The target is a DUF3887 domain-containing protein from Treponema, or possibly one domain of it.

Target sequence: MKPLKIFFLFVSFVLLWSCKPKETSETFHIPFLKEKAEEIIFMINDKDWEGIRNLSTEEFKKNLDEEFINVNTKIFFEPAGKYLYTKEAYFLETKDKNSGEVIGVVIVKVGYENKTLCYTFNFAKDTKLIGFFLK

Starting nanobody, numbered sequentially rather than by an antibody scheme: EVQLVESGGGLVQAGGSLRLSCAASGFTDSIIMMDWYRQAPGKQRVVVASITDDGNTVYSNSVKGRFTISRDNAKNTVYLQMNSLKPEDTAVYYCAATTVAGGYGLPKRYWGQGTQVTVSS

Predicted starting complex, target first:
């Protein structure tokens, strides 16, 4: 009977498992949240704050007032200048310590004339915006 | 336990000056912004001045040119220098801080207990 020699390609299995950082969720549709985050950035650039309120929870809608807009405009948007392009987006998932609710986090780096702004958007399970901040 | 403790309020004549301080302690999350708010009797609380962790500042139109916000990162303290005070500046002044857990979490706002500022005419 013929001797059978087995060549193992164990390296191929290891490479298939190790190549990508985790961006998975059993709660959120990640591509949809990333698209929604970019939509919100377009609304910010167009000064469509009412559009952003319509995507937000009732609680966060109250926080999107004239003072919030003025503070973020003076600190971030005026110094940054004109929008150029969206560089990259990341997703991660976290849990709110107080409510125990699962939060979808989308982090987006955006190129403007004078600087890069880093947006962090927090979404509820129903995909409504519950908060965001910039750096 | 996280704390924001305001001090430096008091009674002052119109045209006078006060310097408010807000000491932040017990915070384990990153503080990305600190603010001064004020609440006059019977009115809603409104922002007066804000400062980011990078030192960028913004002021309400009603205080621009008269008030200066500053931060001492070594002491984890924010200040409000109030010059040319007017009777309409009479309010309880609150310190607020915004944190993010792990640098990416949901922004959370914390409030101090407030310090009274009374400007007599």
């Amino acid at each position: 009977m013929k001797p059978l020699k087995i060549f193992f390609l164990f390296v191929s299995f290891v490479l298939l498992w190790s190549c990508k950082p985790k961006e998975t969720s059993e709660t959120f549709h990640i591509p949809f949240l990333k698209e929604k985050a970019e939509e919100i950035i377009f609304m910010i650039n167009d000064k469509d704050w009412e559009g952003i309120r319509n995507l937000s929870t009732e609680e966060f809608k109250k926080n999107l007032d004239e003072e919030f807009i003025n503070v973020n405009t003076k600190i971030f948007f005026e110094p940054a200048g004109k929008y150029l392009y969206t560089k990259e987006a990341y997703f991660l998932e976290t849990k709110d310590k107080n409510s125990g609710e699962v939060i979808g986090v989308v982090i987006v780096k955006v190129g403007y004339e004078n600087k890069t702004l880093c947006y962090t958007f927090n979404f509820a399970k129903d995909t409504k915006l519950i908060g965001f901040f910039l750096k | 336990e996280v704390q924001l403790v305001e001090s430096g309020g008091g009674l002052v004549q119109a045209g006078g000056s006060l310097r408010l301080s807000c000491a932040a302690s017990g915070f384990t999350d990153s503080i990305i912004m600190m603010d001064w708010y004020r609440q006059a009797p019977g009115k809603q609380r409104v922002v007066v001045a804000s400062i980011t962790d990078d030192g960028n500042t913004v002021y309400s139109n009603s205080v621009k040119g008269r008030f200066t916000i500053s931060r001492d990162n070594a002491k984890n303290t924010v200040y409000l220098q109030m010059n040319s005070l007017k009777p309409e500046d009479t309010a309880v002044y609150y310190c607020a801080a915004t944190t993010v857990a792990g640098g990416y979490g949901l922004p959370k706002r914390y409030w101090g207990q407030g310090t009274q500022v009374t400007v007599s005419s």

All the structures and binding effects described here are computed predictions, and none has been measured.

The binder bearing Lys108Arg is predicted to hold the target better than the starting design does. In this CDR3 position, lysine has no steady partner, whereas arginine forms a salt bridge with target Asp96 and rests against Asn98. The charge is the same, so the gain probably comes from the reach and broad hydrogen-bonding edge of the guanidinium group. Although binder Tyr104 loses contact with target Ile107, this mutant becomes the working design.

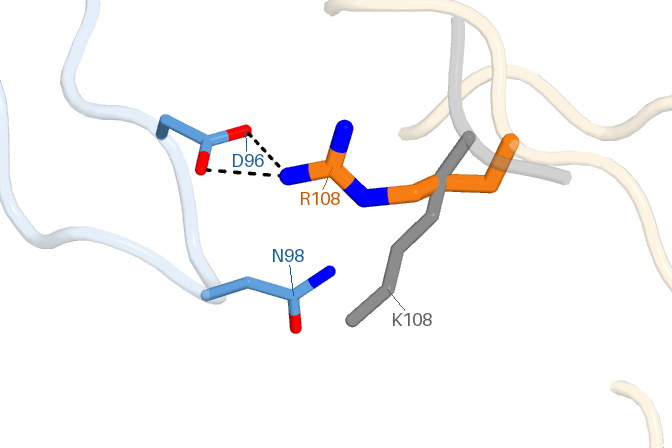
Lys108Arg, with the old side chain in gray, the new one in orange, and target Asp96 and Asn98 in blue. These views use one predicted model apiece and draw its polar contacts as dashes; the description keeps to bonds found in a majority of the models.

Asp29Ser, in CDR1, comes out looser than the working design in the prediction. Aspartate pairs with target Lys97, while the neutral serine finds no lasting contact. Binder Leu106 picks up target Ile103, but that apparently cannot repay the lost salt bridge, so Asp29 stays.

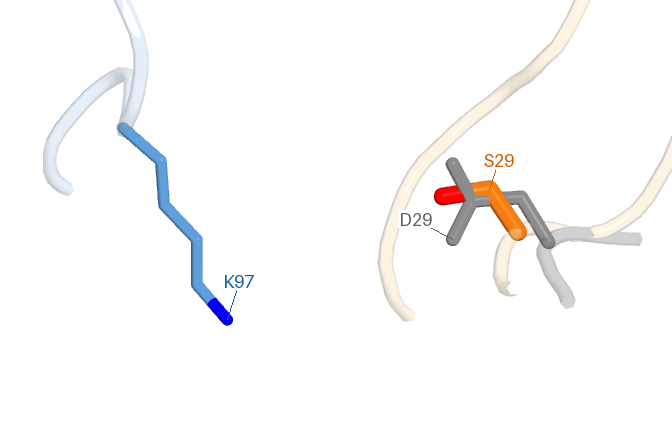
Asp29Ser beside target Lys97.

Arg108Pro is predicted to weaken binding greatly. Proline cannot reproduce arginine's contacts with target Asp96 and Asn98, and its ring may also constrain the CDR3 backbone. The mutant cannot be placed reliably on the target, so both explanations are inferences. We keep arginine.

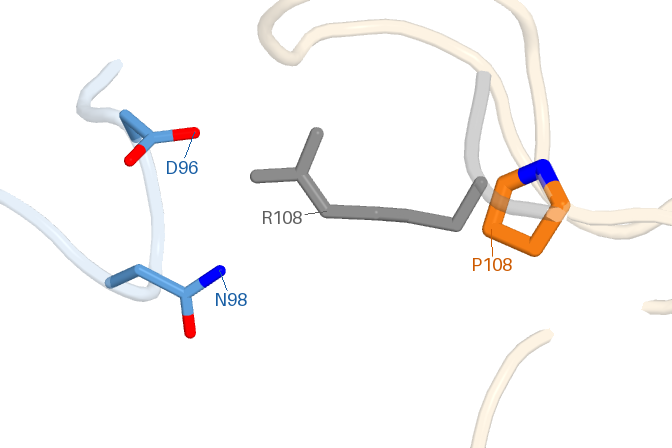
Arg108Pro with target Asp96 and Asn98.

Introducing Gly103Glu into CDR3 raises the predicted affinity. Glycine and glutamate alike only graze target Phe133, and the gains appear elsewhere: binder Tyr104 recovers target Ile107 and adds Thr120, while binder Met33 reaches target Val71. Replacing a flexible glycine may settle the loop in a way that seats the neighbouring tyrosine better. Glu103 joins Arg108 in the working design.

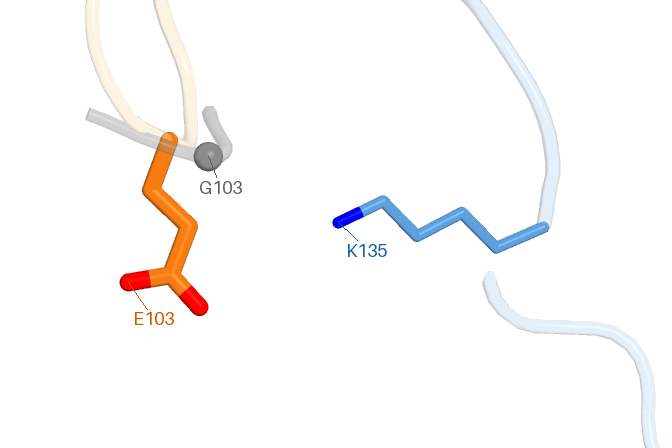
Gly103Glu with target Lys135.

The Asn56Leu mutant is expected to bind about as well as the working design. This CDR2 asparagine has no consistent contact, and leucine reaches Ile75 on a target helix. The pairing is chemically sensible, but an extra hydrophobic contact brings no evident benefit here, and Asn56 remains.

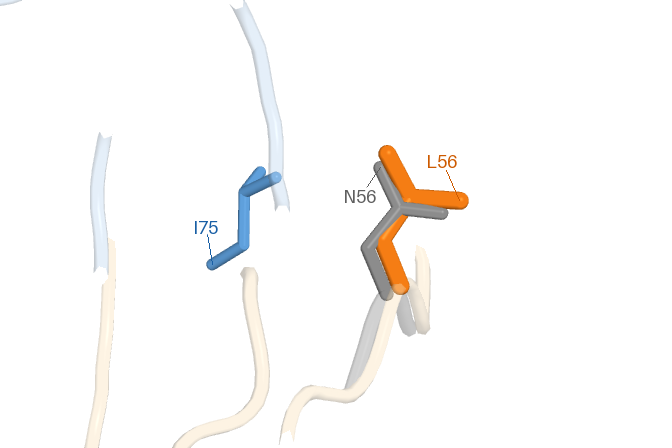
Asn56Leu beside target Ile75.

With Leu106Phe, the modelled binding is far looser. In CDR3, Leu106 lies against Asn122 and Ile130 on the target's strands, whereas the phenylalanine mutant has no convincing bound arrangement. Both side chains are hydrophobic, so I suspect shape: a larger, rigid ring may not fit where the branched leucine does. Leucine is retained.

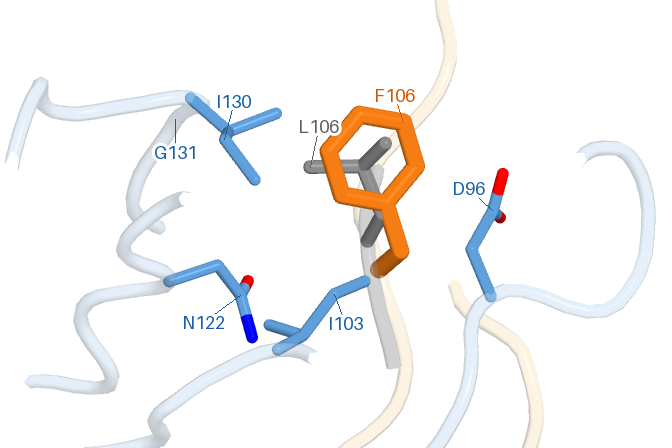
Leu106Phe among target Asp96, Ile103, Asn122, Ile130 and Gly131.

Arg108Lys, a return to the original residue, sharply weakens predicted binding. In the current working design, arginine only brushes target Asn98 and no longer shows the Asp96 salt bridge, yet with lysine the binder's placement becomes uncertain. So light a contact does not explain so large a loss. Positive charge alone seems insufficient, and Arg108 stays.

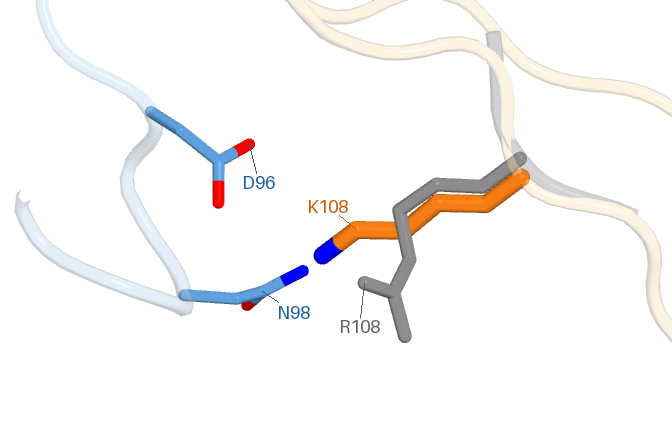
Arg108Lys laid onto the earlier design's pose, with target Asp96 and Asn98.

Putting Asp29Arg into the binder greatly lowers its computed affinity. The carboxylate that pairs with target Lys97 gives way to a positive group, and no trustworthy complex emerges. Repulsion from the lysine plausibly compounds the loss of the salt bridge. The change is dropped.

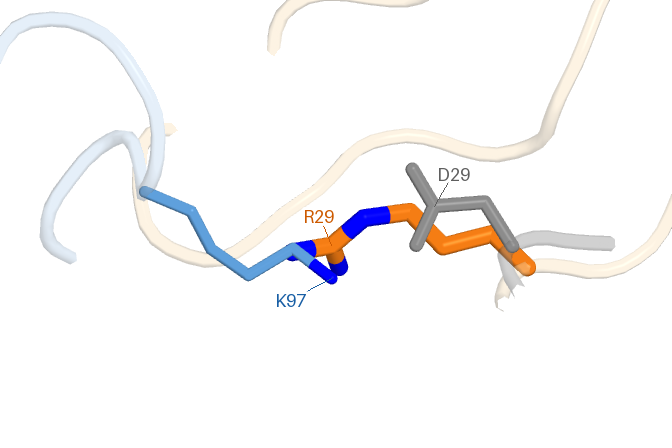
Asp29Arg superimposed on the earlier design's pose, with target Lys97.

The binder carrying Val58Ala is predicted to grip the target better than the working design. At this CDR2 position, valine and alanine both sit against the target's helical Lys74 and Ile75, so the contacts alone do not explain the gain. Perhaps a single methyl group lets the surfaces meet more comfortably than a branched side chain does. Ala58 is carried forward with Glu103 and Arg108.

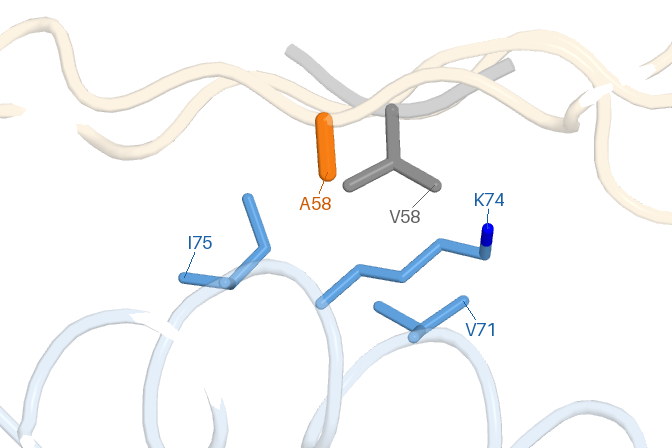
Val58Ala with target Val71, Lys74 and Ile75.

Ala58Ile gives a much looser complex in the calculation. Isoleucine meets the same target residues, Lys74 and Ile75. With alanine ahead of both valine and isoleucine, the likeliest reading is that there is little room for a bulky, beta-branched side chain. We keep alanine.

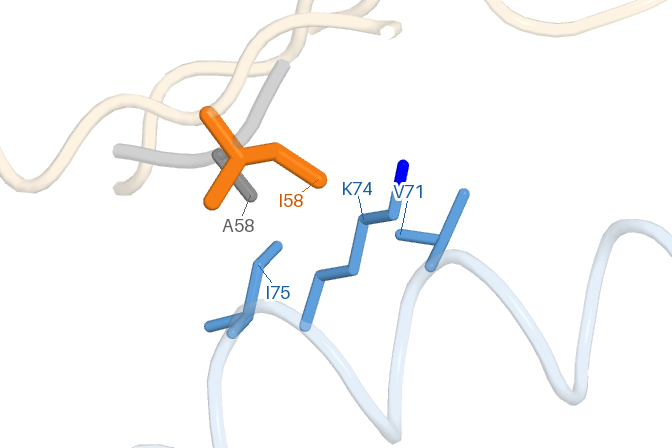
Ala58Ile with target Val71, Lys74 and Ile75.

Glu103Trp is expected to impair binding severely. Glutamate only skims target Phe133, but exchanging it for a large aromatic leaves the binder without a dependable placement. The indole may crowd the interface or disturb the loop around binder Tyr104. Glu103 remains.

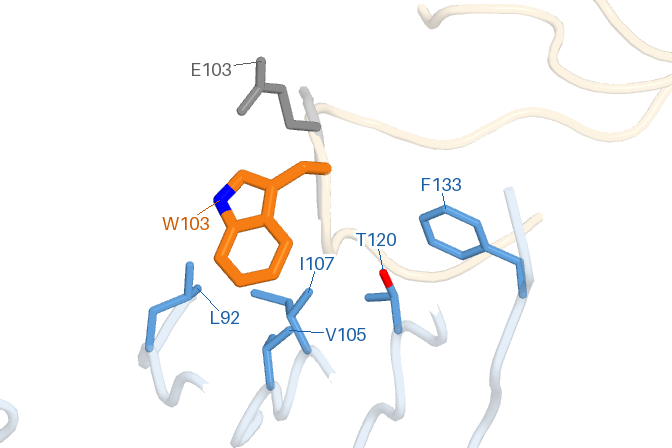
Glu103Trp laid onto the earlier design's pose, with target Leu92, Val105, Ile107, Thr120 and Phe133.

Introducing Met33Arg into CDR1 cuts the predicted affinity steeply. Methionine lies across target Val71 and Ile75, while arginine keeps only Ile75. Other contacts shift too: binder Ile32 gains target Lys135, binder Tyr37 gains target Val71, and binder Arg45 forms a salt bridge with target Glu67. Meanwhile, Glu67 loses its packing with binder Val46 and its backbone hydrogen bond with binder Val47, and binder Thr52 leaves target Ile75. A charge probably sits poorly on this hydrophobic patch, whatever is gained around it, and Met33 stays.

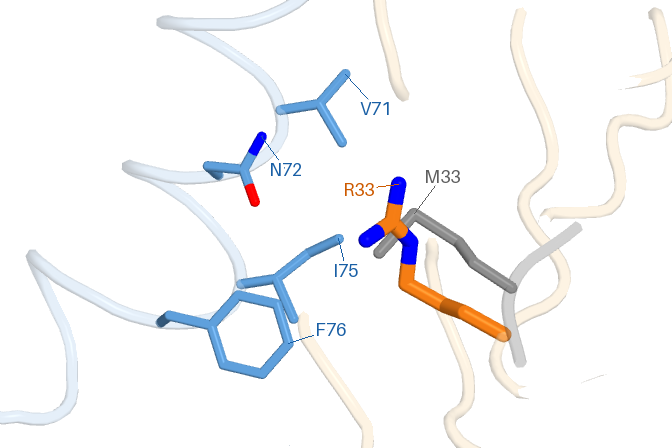
Met33Arg with target Val71, Asn72, Ile75 and Phe76.

The binder with Asp53Asn is modelled to bind about as well as the working design. Neither residue makes a persistent target contact from this CDR2 position, which is consistent with the charge mattering little. The change is not adopted.

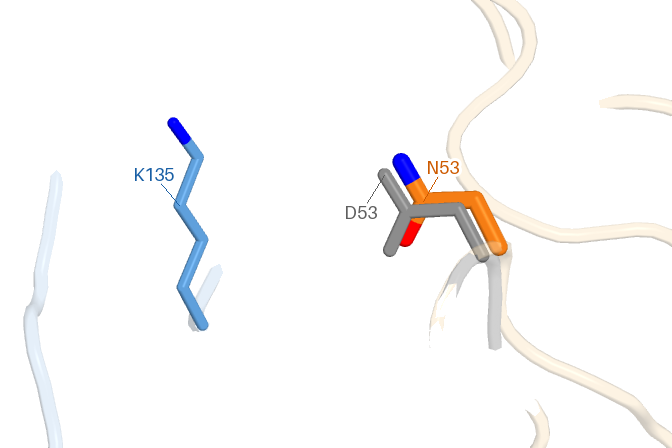
Asp53Asn with target Lys135.

For Asp29Leu, the prediction is far looser binding. Leucine loses the salt bridge to target Lys97 and finds no stable partner, and the binder docks differently. Serine, arginine and leucine all fall short here, which points to a need for the negative charge. Asp29 is kept.

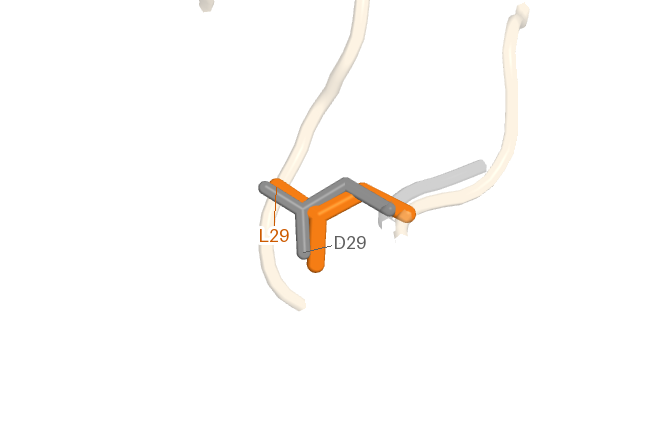
Asp29Leu, with the old binder laid onto the new pose and no target residue near enough to draw.

Met33Leu greatly weakens the computed binding. Where methionine covers target Val71 and Ile75, leucine makes only glancing contact with Ile75. Hydrophobicity alone therefore seems inadequate. Taken with the arginine result, this suggests that the site needs a long, flexible and uncharged side chain, and methionine remains.

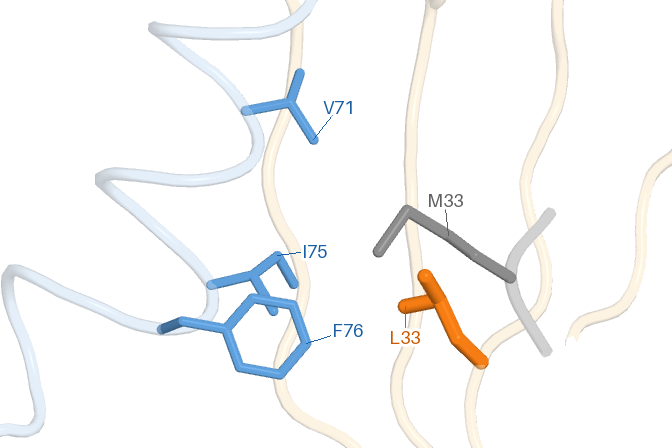
Met33Leu with target Val71, Ile75 and Phe76.

Making the Ser50Met change in CDR2 reduces the expected affinity by a large margin. Serine lightly touches target Val71 and Ile75. Methionine presses against both, but the binder sits differently, suggesting that the added bulk displaces the existing interface. Ser50 stays.

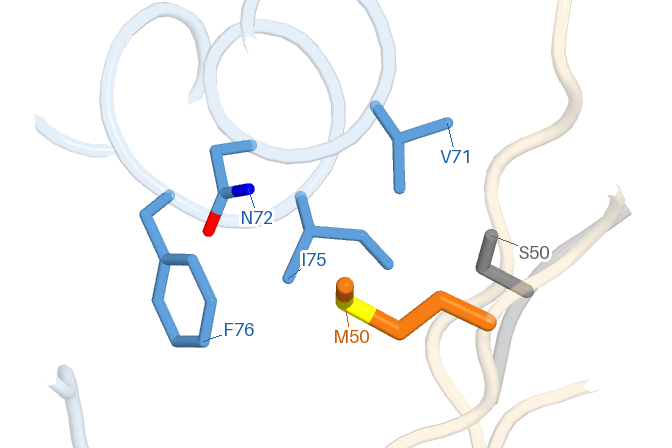
Ser50Met with target Val71, Asn72, Ile75 and Phe76.

The best design overall is Val58Ala/Gly103Glu/Lys108Arg. It is predicted to bind far better than the starting nanobody, with moderate confidence in the modelled interface.

Final sequence: EVQLVESGGGLVQAGGSLRLSCAASGFTDSIIMMDWYRQAPGKQRVVVASITDDGNTAYSNSVKGRFTISRDNAKNTVYLQMNSLKPEDTAVYYCAATTVAGEYGLPRRYWGQGTQVTVSS

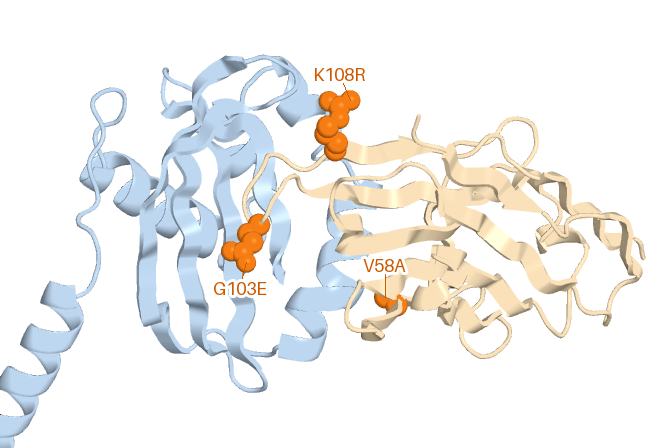
The whole final complex, with the target in pale blue, the binder in pale orange and the Val58Ala/Gly103Glu/Lys108Arg side chains as orange spheres.

The predictions favor a binder that covers two largely hydrophobic surfaces. On the target's strands, binder Ile32, Val100 and Pro107 gather around target Phe133. Binder Tyr104 lies against target Leu92, Ile107 and Thr120 and makes a backbone hydrogen bond to Asn122, while binder Leu106 meets target Asn122 and Ile130. On the helical side, binder Met33, Thr52 and Ala58 together cover target Val71, Lys74 and Ile75. Binder Tyr59 and Asn61 hydrogen-bond to that lysine, and the framework's Tyr37, Val46 and Val47 engage target Glu67.

Among the binder positions varied, the preference is for aspartate at 29 opposite target Lys97, flexible methionine at 33, small side chains at 50 and 58, and leucine at 106. Glutamate at 103 and arginine at 108 are also favored, though their direct contacts do not fully explain why. Positions 53 and 56 tolerate the changes tried without benefiting. The predictions argue against removing the charge at 29, replacing Arg108 even with lysine, putting a charged or shorter branched residue at 33, and adding bulk at 50, 58, 103 or 106 beyond what the final design carries.